# Shaping a minibinder against VirK

The target is VirK, a Legionella protein, and the sequence used here may be a single domain of it. Its binding site combines a stretch of strands with neighbouring loops and is approached by a 75-residue minibinder.

Target sequence: MNNRLVKSAVLSLLLVYSALGFTDTHRDSVSKEEVNGTFLMHFPAPHNDMANELTVRALGGGKINVSFKLVYPYVVNGELQANSGELSGVASIKGDTAIYSSSEYGQCTITITFVKPGVLSVKQEGTDADCGFGHNVYADGTYYKK

Starting binder: MVIVRLDDGTVVRFDPDNPAERASVEALRRGLPSPEEIRAIVEALRQSRFAPSRPELERLVAYLERGRKPQIIER

Structure prediction before any mutation:
Amino acid sequence: MNNRLVKSAVLSLLLVYSALGFTDTHRDSVSKEEVNGTFLMHFPAPHNDMANELTVRALGGGKINVSFKLVYPYVVNGELQANSGELSGVASIKGDTAIYSSSEYGQCTITITFVKPGVLSVKQEGTDADCGFGHNVYADGTYYKK
Amino acid sequence: MVIVRLDDGTVVRFDPDNPAERASVEALRRGLPSPEEIRAIVEALRQSRFAPSRPELERLVAYLERGRKPQIIER
Repeated sequence: MNNRLVKSAVLSLLLVYSALGFTDTHRDSVSKEEVNGTFLMHFPAPHNDMANELTVRALGGGKINVSFKLVYPYVVNGELQANSGELSGVASIKGDTAIYSSSEYGQCTITITFVKPGVLSVKQEGTDADCGFGHNVYADGTYYKK
Repeated sequence: MVIVRLDDGTVVRFDPDNPAERASVEALRRGLPSPEEIRAIVEALRQSRFAPSRPELERLVAYLERGRKPQIIER
């Protein structure tokens, strides 16, 4: 008797999940004051005095300058070592999201989301080598304004 | 671990457990590596568990091509 009612209930559940999945906390824009500065992602103990660093400067016109100083810390024979990565360039910013792309060493895409004042998230697409980083060096993580 | 340090503060690390990386260190100790030896050093480092960044590797190559001998430190 009610194949339409069962289909309607399933569609209603999918619409509720779709609406919840489409509830977006992204902001329409982010101010110069929020984007400008140096943001750190600290490593957990015992390497908690080491950090990945991202410096951002707004350039206007939907552009920002980004400068990464990245590490991968490890211990060899009781001594702290680190592999390094560095990357600087211009990213395009739209809303709360900035995208940097390069093909210099491989396909490297860095997405920066300004989550809230003082907090940003970084997502790397491309391997360490694609981005020109040292072994096991990645930009991924949550960074906090210092 | 074998640490190779350039005058500009660049540090490159070699794995003594890897035969190609050992051969690279030997070439650096002799000094004045040939173009073929420099290419072998680059290949060994790109595959290393201590692989430097591409800018660091480029600085090492330029240093060696100028006939410079880096400081070599065994650990």

All structures and effects on binding here come from computation, not experiment. Each design is compared with the baseline, the best design so far. Swaps are always in the binder.

## The strand, loop and helix contacts

Design 1 combines R13V and R54Y. Binder R13, on the second strand, hydrogen-bonds to target Q81 and the backbone of A82. Binder R54, in the third helix, packs against target Y105 and G132, with a backbone-to-backbone hydrogen bond to G132. What happens when both arginines go?

Prediction: The design ranks far lower, with no reliable bound structure. Valine cannot make R13's side-chain hydrogen bonds, and tyrosine may fit poorly at 54, but either swap could be responsible.

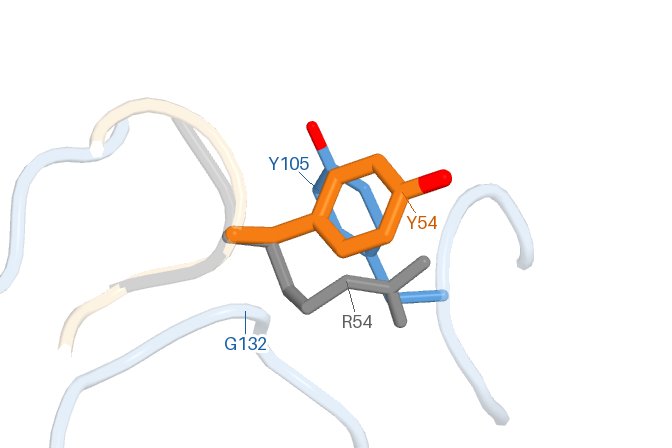
R54Y laid onto the baseline pose near Y105 and G132, with the old side chain gray, the new one orange and target residues blue. In every panel, a dashed line is a polar contact in that particular model; the text counts only contacts that most of the models share.

Design 2 makes F50V in a binder loop, where phenylalanine rests against target Y74 and V76. How does a smaller hydrophobic residue fare?

Prediction: Predicted affinity is much lower, and the binder's placement becomes uncertain. Valine probably lacks the reach and flat surface to cover this patch.

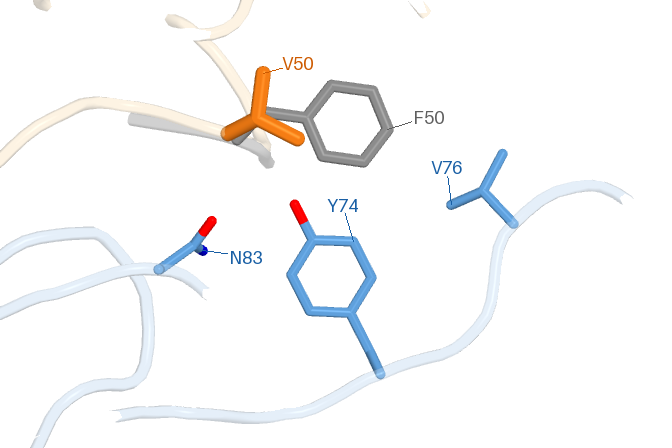
F50V beside target Y74, V76 and N83.

Design 3 makes R54I alone. What does isoleucine do where arginine lies against target Y105 and G132?

Prediction: It ranks far worse, without a dependable docking arrangement. Isoleucine is shorter and branches next to the backbone, which may hinder a close approach to G132.

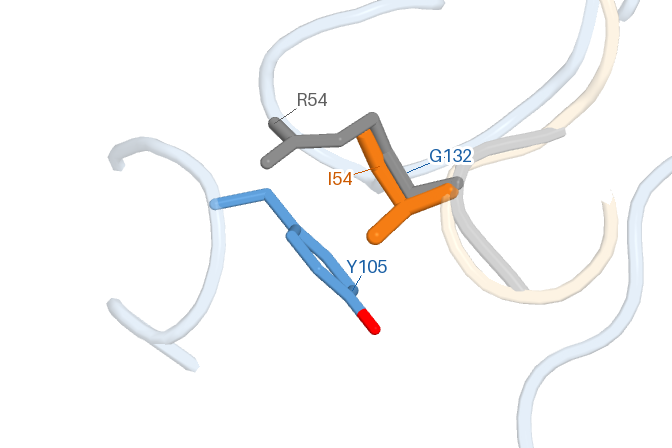
R54I on the baseline pose, with target Y105 and G132.

Design 4 pairs R54H, at that same contact, with E56M, a helix position that only grazes target S84. How does this pair compare?

Prediction: The ranking falls sharply, and no convincing complex forms. Histidine's ring may be a poor substitute for a long, flexible chain, though E56M could contribute.

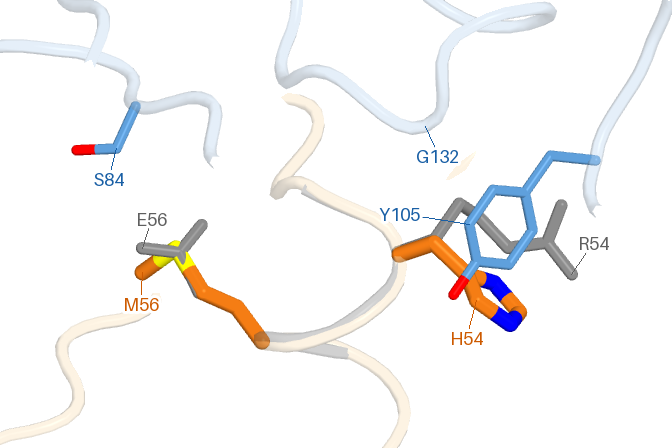
R54H and E56M on the baseline pose, with target S84, Y105 and G132.

Design 5 makes R13Y and A51S. Binder R13 bonds to target Q81 and A82, while loop residue A51 packs on target H135 and shares a backbone hydrogen bond with it. What follows when both gain hydroxyl groups?

Prediction: Modelled affinity is far lower, with the binding mode unresolved. Serine retains the backbone atoms, so losing arginine's hydrogen bonds is a plausible but unproven cause.

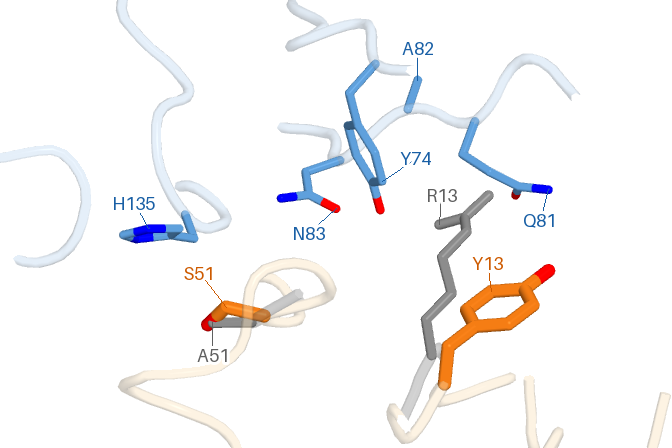
R13Y and A51S near target Q81, A82 and H135.

Design 6 joins F50L with R54M. Binder F50 covers target Y74 and V76, and R54 meets target Y105 and G132. How do leucine and methionine serve here?

Prediction: The pair ranks much worse and yields no trustworthy complex. Leucine, like valine, lacks the aromatic ring, but this design cannot separate the two swaps.

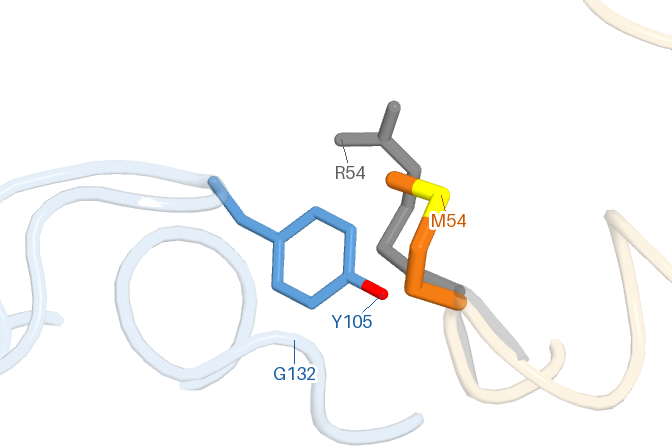
R54M on the baseline pose, beside target Y105 and G132.

Design 7 makes S53G and P55I. In the binder, loop residue S53 packs on target F133, and helix residue P55 on target E86. What comes of changing both?

Prediction: This design ranks far lower, its position on the target unclear. Adding glycine and removing proline could both loosen the junction between loop and helix.

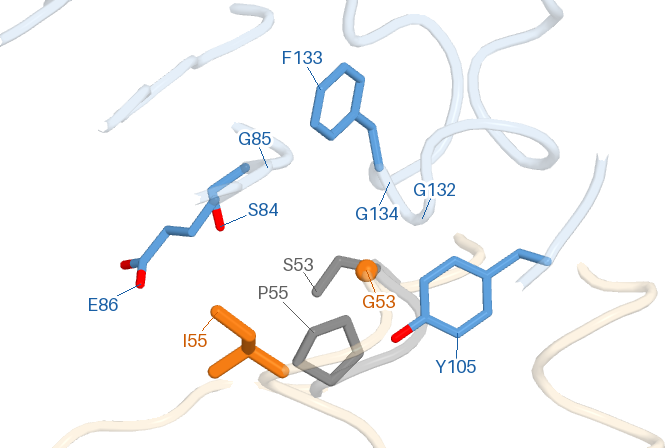
S53G and P55I near target E86, Y105 and F133.

Design 8 makes only P52L, replacing a loop proline that just brushes target F133 and G134. What does leucine do there?

Prediction: Expected affinity is much lower, and the model finds no secure fit. Such light contacts do not explain the loss. Proline may instead hold the loop in shape for its neighbours.

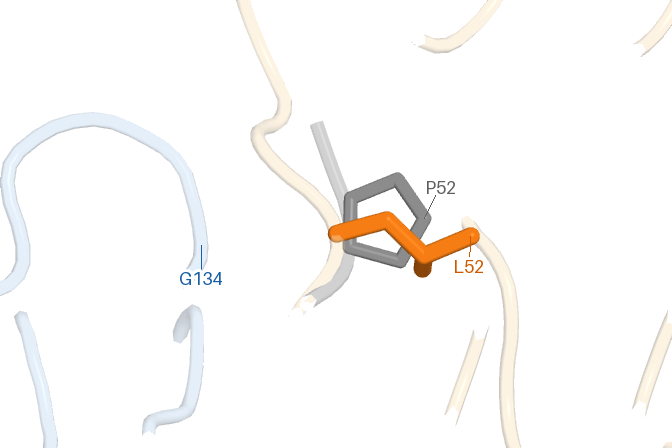
P52L on the baseline pose, next to target G134.

## The helix and the two ends of the chain

Design 9 combines R54M with R75I. Binder R54 lies on target Y105 and G132, while R75, ending the last strand, forms a salt bridge with target E79. What is the effect of removing both positive side chains?

Prediction: The design ranks higher, and both swaps enter the baseline. M54 keeps the packing and the backbone bond to G132, suggesting that a slender chain matters more here than charge. I75 gives up the salt bridge, and its backbone hydrogen-bonds to target N77. Neither swap can be credited alone, but methionine's acceptance here points to F50L as the likelier problem in design 6.

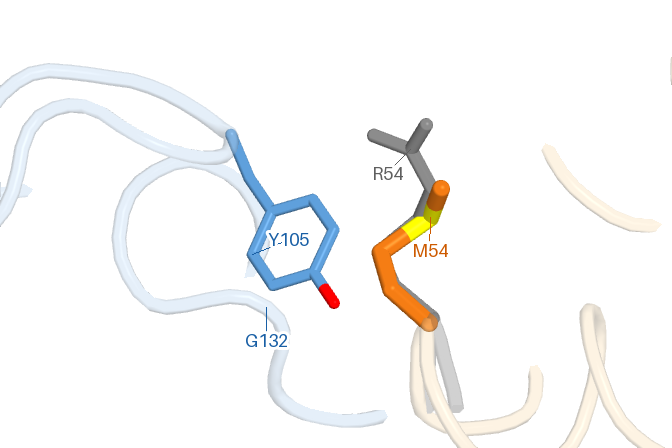
R54M against target Y105 and G132.

Design 10 makes R13Q, at the contact with target Q81 and A82, and E56D, which lightly touches target S84 and E86. How do shorter polar residues perform?

Prediction: They rank far below the baseline, with no credible bound arrangement. Glutamine may not reach arginine's partners, and aspartate may weaken the helix.

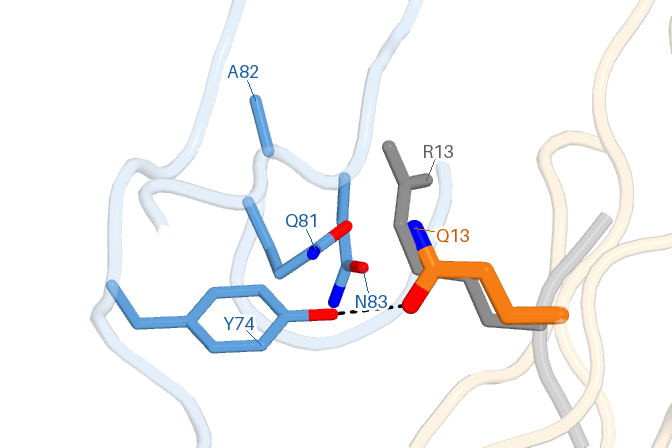
R13Q near target Q81, A82 and N83.

Design 11 brings M54I and I75V. Binder M54 packs on target Y105 and G132, and I75's backbone bonds to target N77. What happens when both side chains shrink in reach?

Prediction: Predicted affinity is far lower, and the docking is uncertain. Isoleucine at 54 was enough to cause this in design 3, so little is learned about valine.

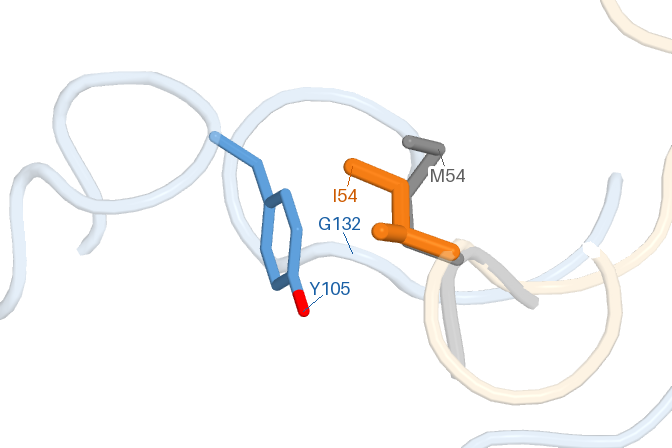
M54I on the baseline pose, with target Y105 and G132.

Design 12 makes M1S and F50M. In the baseline, M1 packs on target Y74, V76 and Q81, and F50 also rests on Y74. How does this patch respond?

Prediction: The design ranks much lower. S1 only skims Q81, M50 scarcely meets Y74 and N83, and binder I75 loses its bond to N77. Thinner hydrophobic cover probably explains the drop, though each swap's share is unknown.

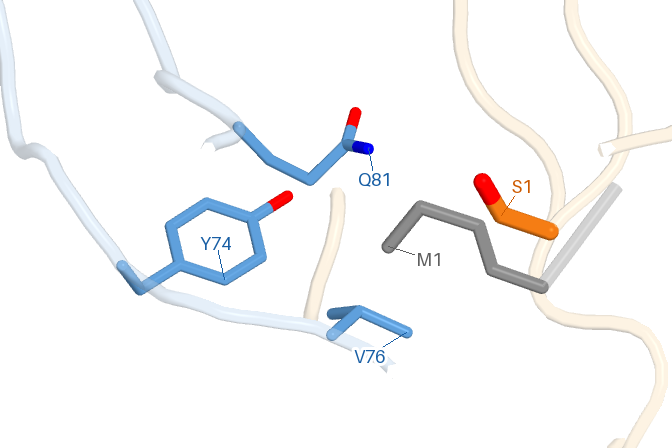
M1S beside target Y74, V76 and Q81.

Design 13 pairs R59M with I75V. Binder R59, in the third helix, forms a salt bridge with target E86, and I75 bonds through its backbone to target N77. Where does this combination rank?

Prediction: It ranks far worse, with no well-defined complex. Methionine cannot pair with E86's charge, a likely cost, although I75V may also matter.

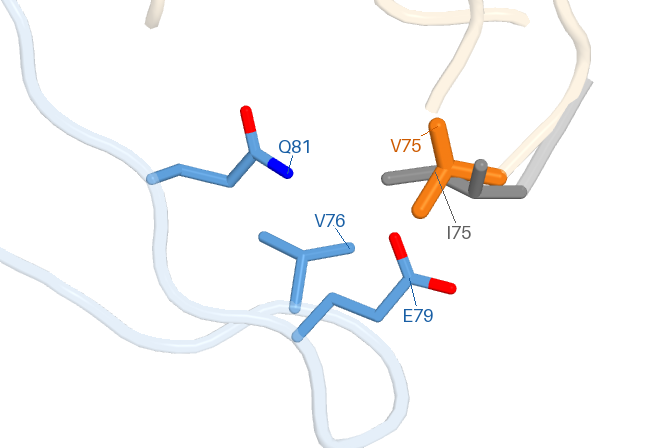
I75V on the baseline pose, near target V76, E79 and Q81.

Design 14 makes P55E and R59E. Both binder positions meet target E86, the proline by packing and the arginine by a salt bridge. What do glutamates do here?

Prediction: Computed affinity is much lower, and the binder has no reliable placement. Negative charges beside E86 probably turn attraction into repulsion.

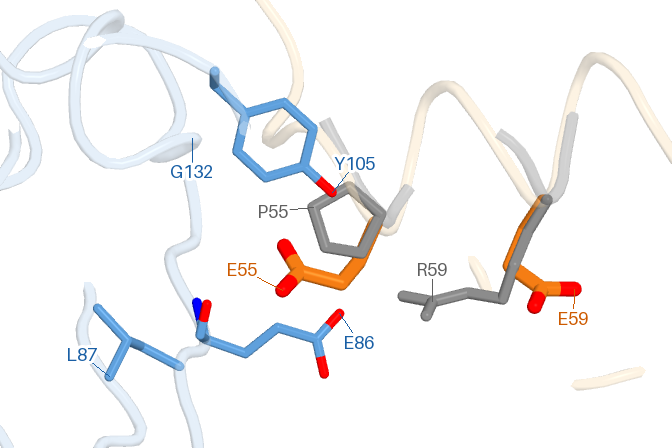
P55E and R59E on the baseline pose, near target E86 and Y105.

## The loop and its junction with the helix

Design 15 makes S48T and P52H. Binder S48 grazes target H135, and P52 grazes target F133 and G134. How do swaps at these light contacts fare?

Prediction: The result ranks far lower and lacks a convincing bound structure. As with P52L, losing proline's backbone constraint is a plausible cause, though S48T is not cleared.

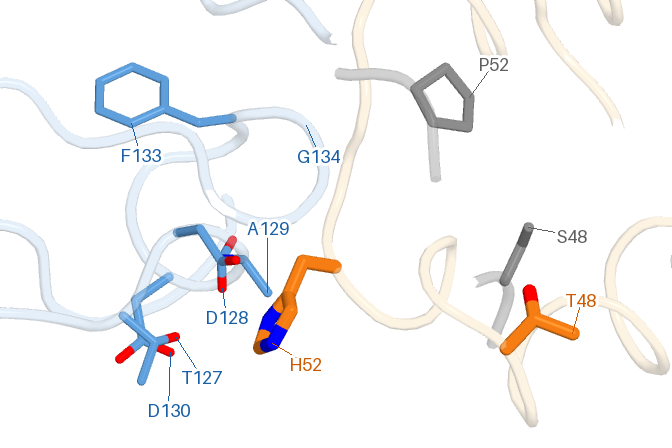
P52H and S48T on the baseline pose, near target D128, F133 and G134.

Design 16 makes A51R alone. The baseline alanine shares a backbone hydrogen bond with target H135. What does a long, charged side chain do here?

Prediction: Predicted affinity is higher, and A51R joins the baseline. R51 keeps the backbone bond, packs on H135 and forms a salt bridge with target D128. The gain probably comes from reaching an acid that alanine could not.

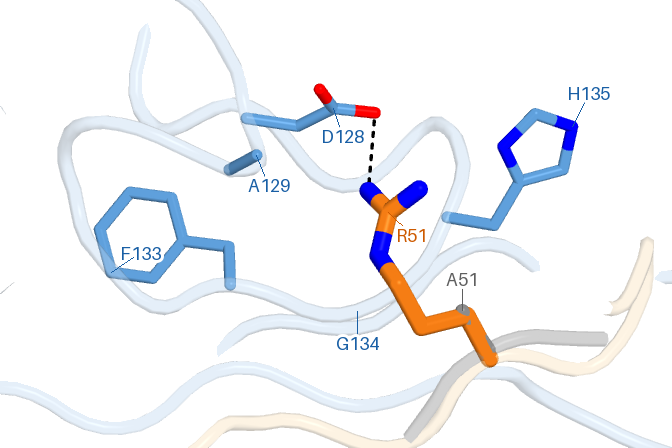
A51R with target D128 and H135.

Design 17 makes R51K and M54N. Binder R51 engages target D128 and H135, while M54 packs on target Y105 and G132. How do lysine and asparagine compare?

Prediction: They rank far worse, leaving the binding mode in doubt. Lysine keeps the charge but lacks arginine's flat, hydrogen-bonding tip, while asparagine may be too short and polar for Y105. Either could account for the loss.

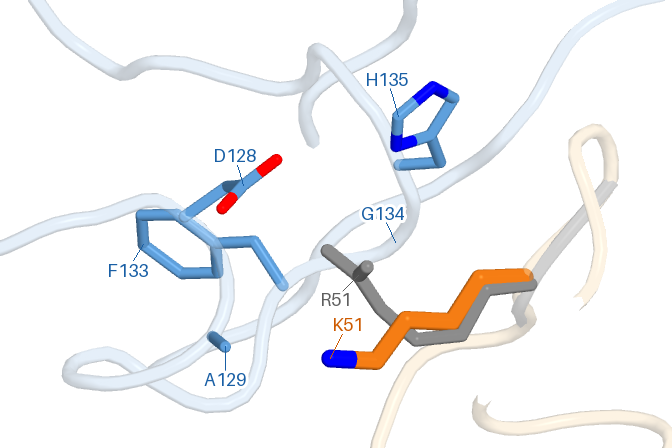
R51K on the baseline pose, with target D128 and H135.

## What VirK asks of a binder

Design 16 is the best overall. Carrying A51R, R54M and R75I, it ranks far higher than the starting binder and has a confidently predicted interface.

Final binder: MVIVRLDDGTVVRFDPDNPAERASVEALRRGLPSPEEIRAIVEALRQSRFRPSMPELERLVAYLERGRKPQIIEI

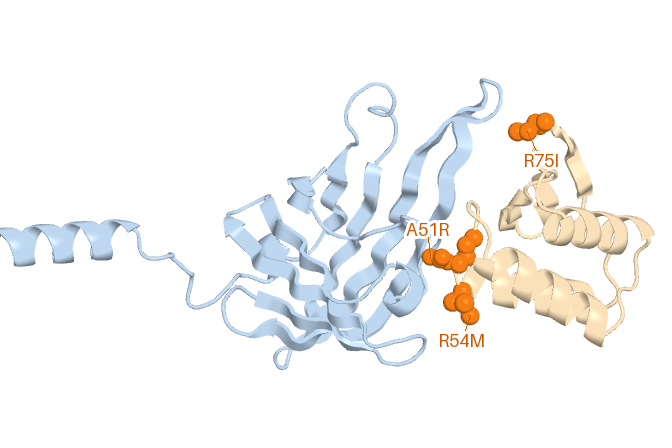
The whole final complex, with the target pale blue, the binder pale orange and side chains that differ from the start as orange spheres.

The predictions favor hydrophobic cover over target Y74 and V76, supplied by binder M1 and an aromatic F50. At binder position 54, they favor a long, flexible side chain such as methionine against target Y105, with the backbone bonded to G132. Isoleucine at 75, which in the final model packs on target E79 and bonds through its backbone to N77, is favored only as part of a pair with M54.

Arginine is favored at binder position 51, facing target D128 and H135, the only gain traced to a single swap. The predictions also support keeping binder R13 for target Q81 and A82, and R59 for target E86, although neither was changed alone. Binder P52 appears important despite its slight contact, and S53 and P55 are best retained, on weaker evidence.

The predictions argue against small side chains over the Y74 patch, short, branched or ring-bearing residues at 54, negative charge facing E86, and swaps likely to loosen the loop leading into the third helix.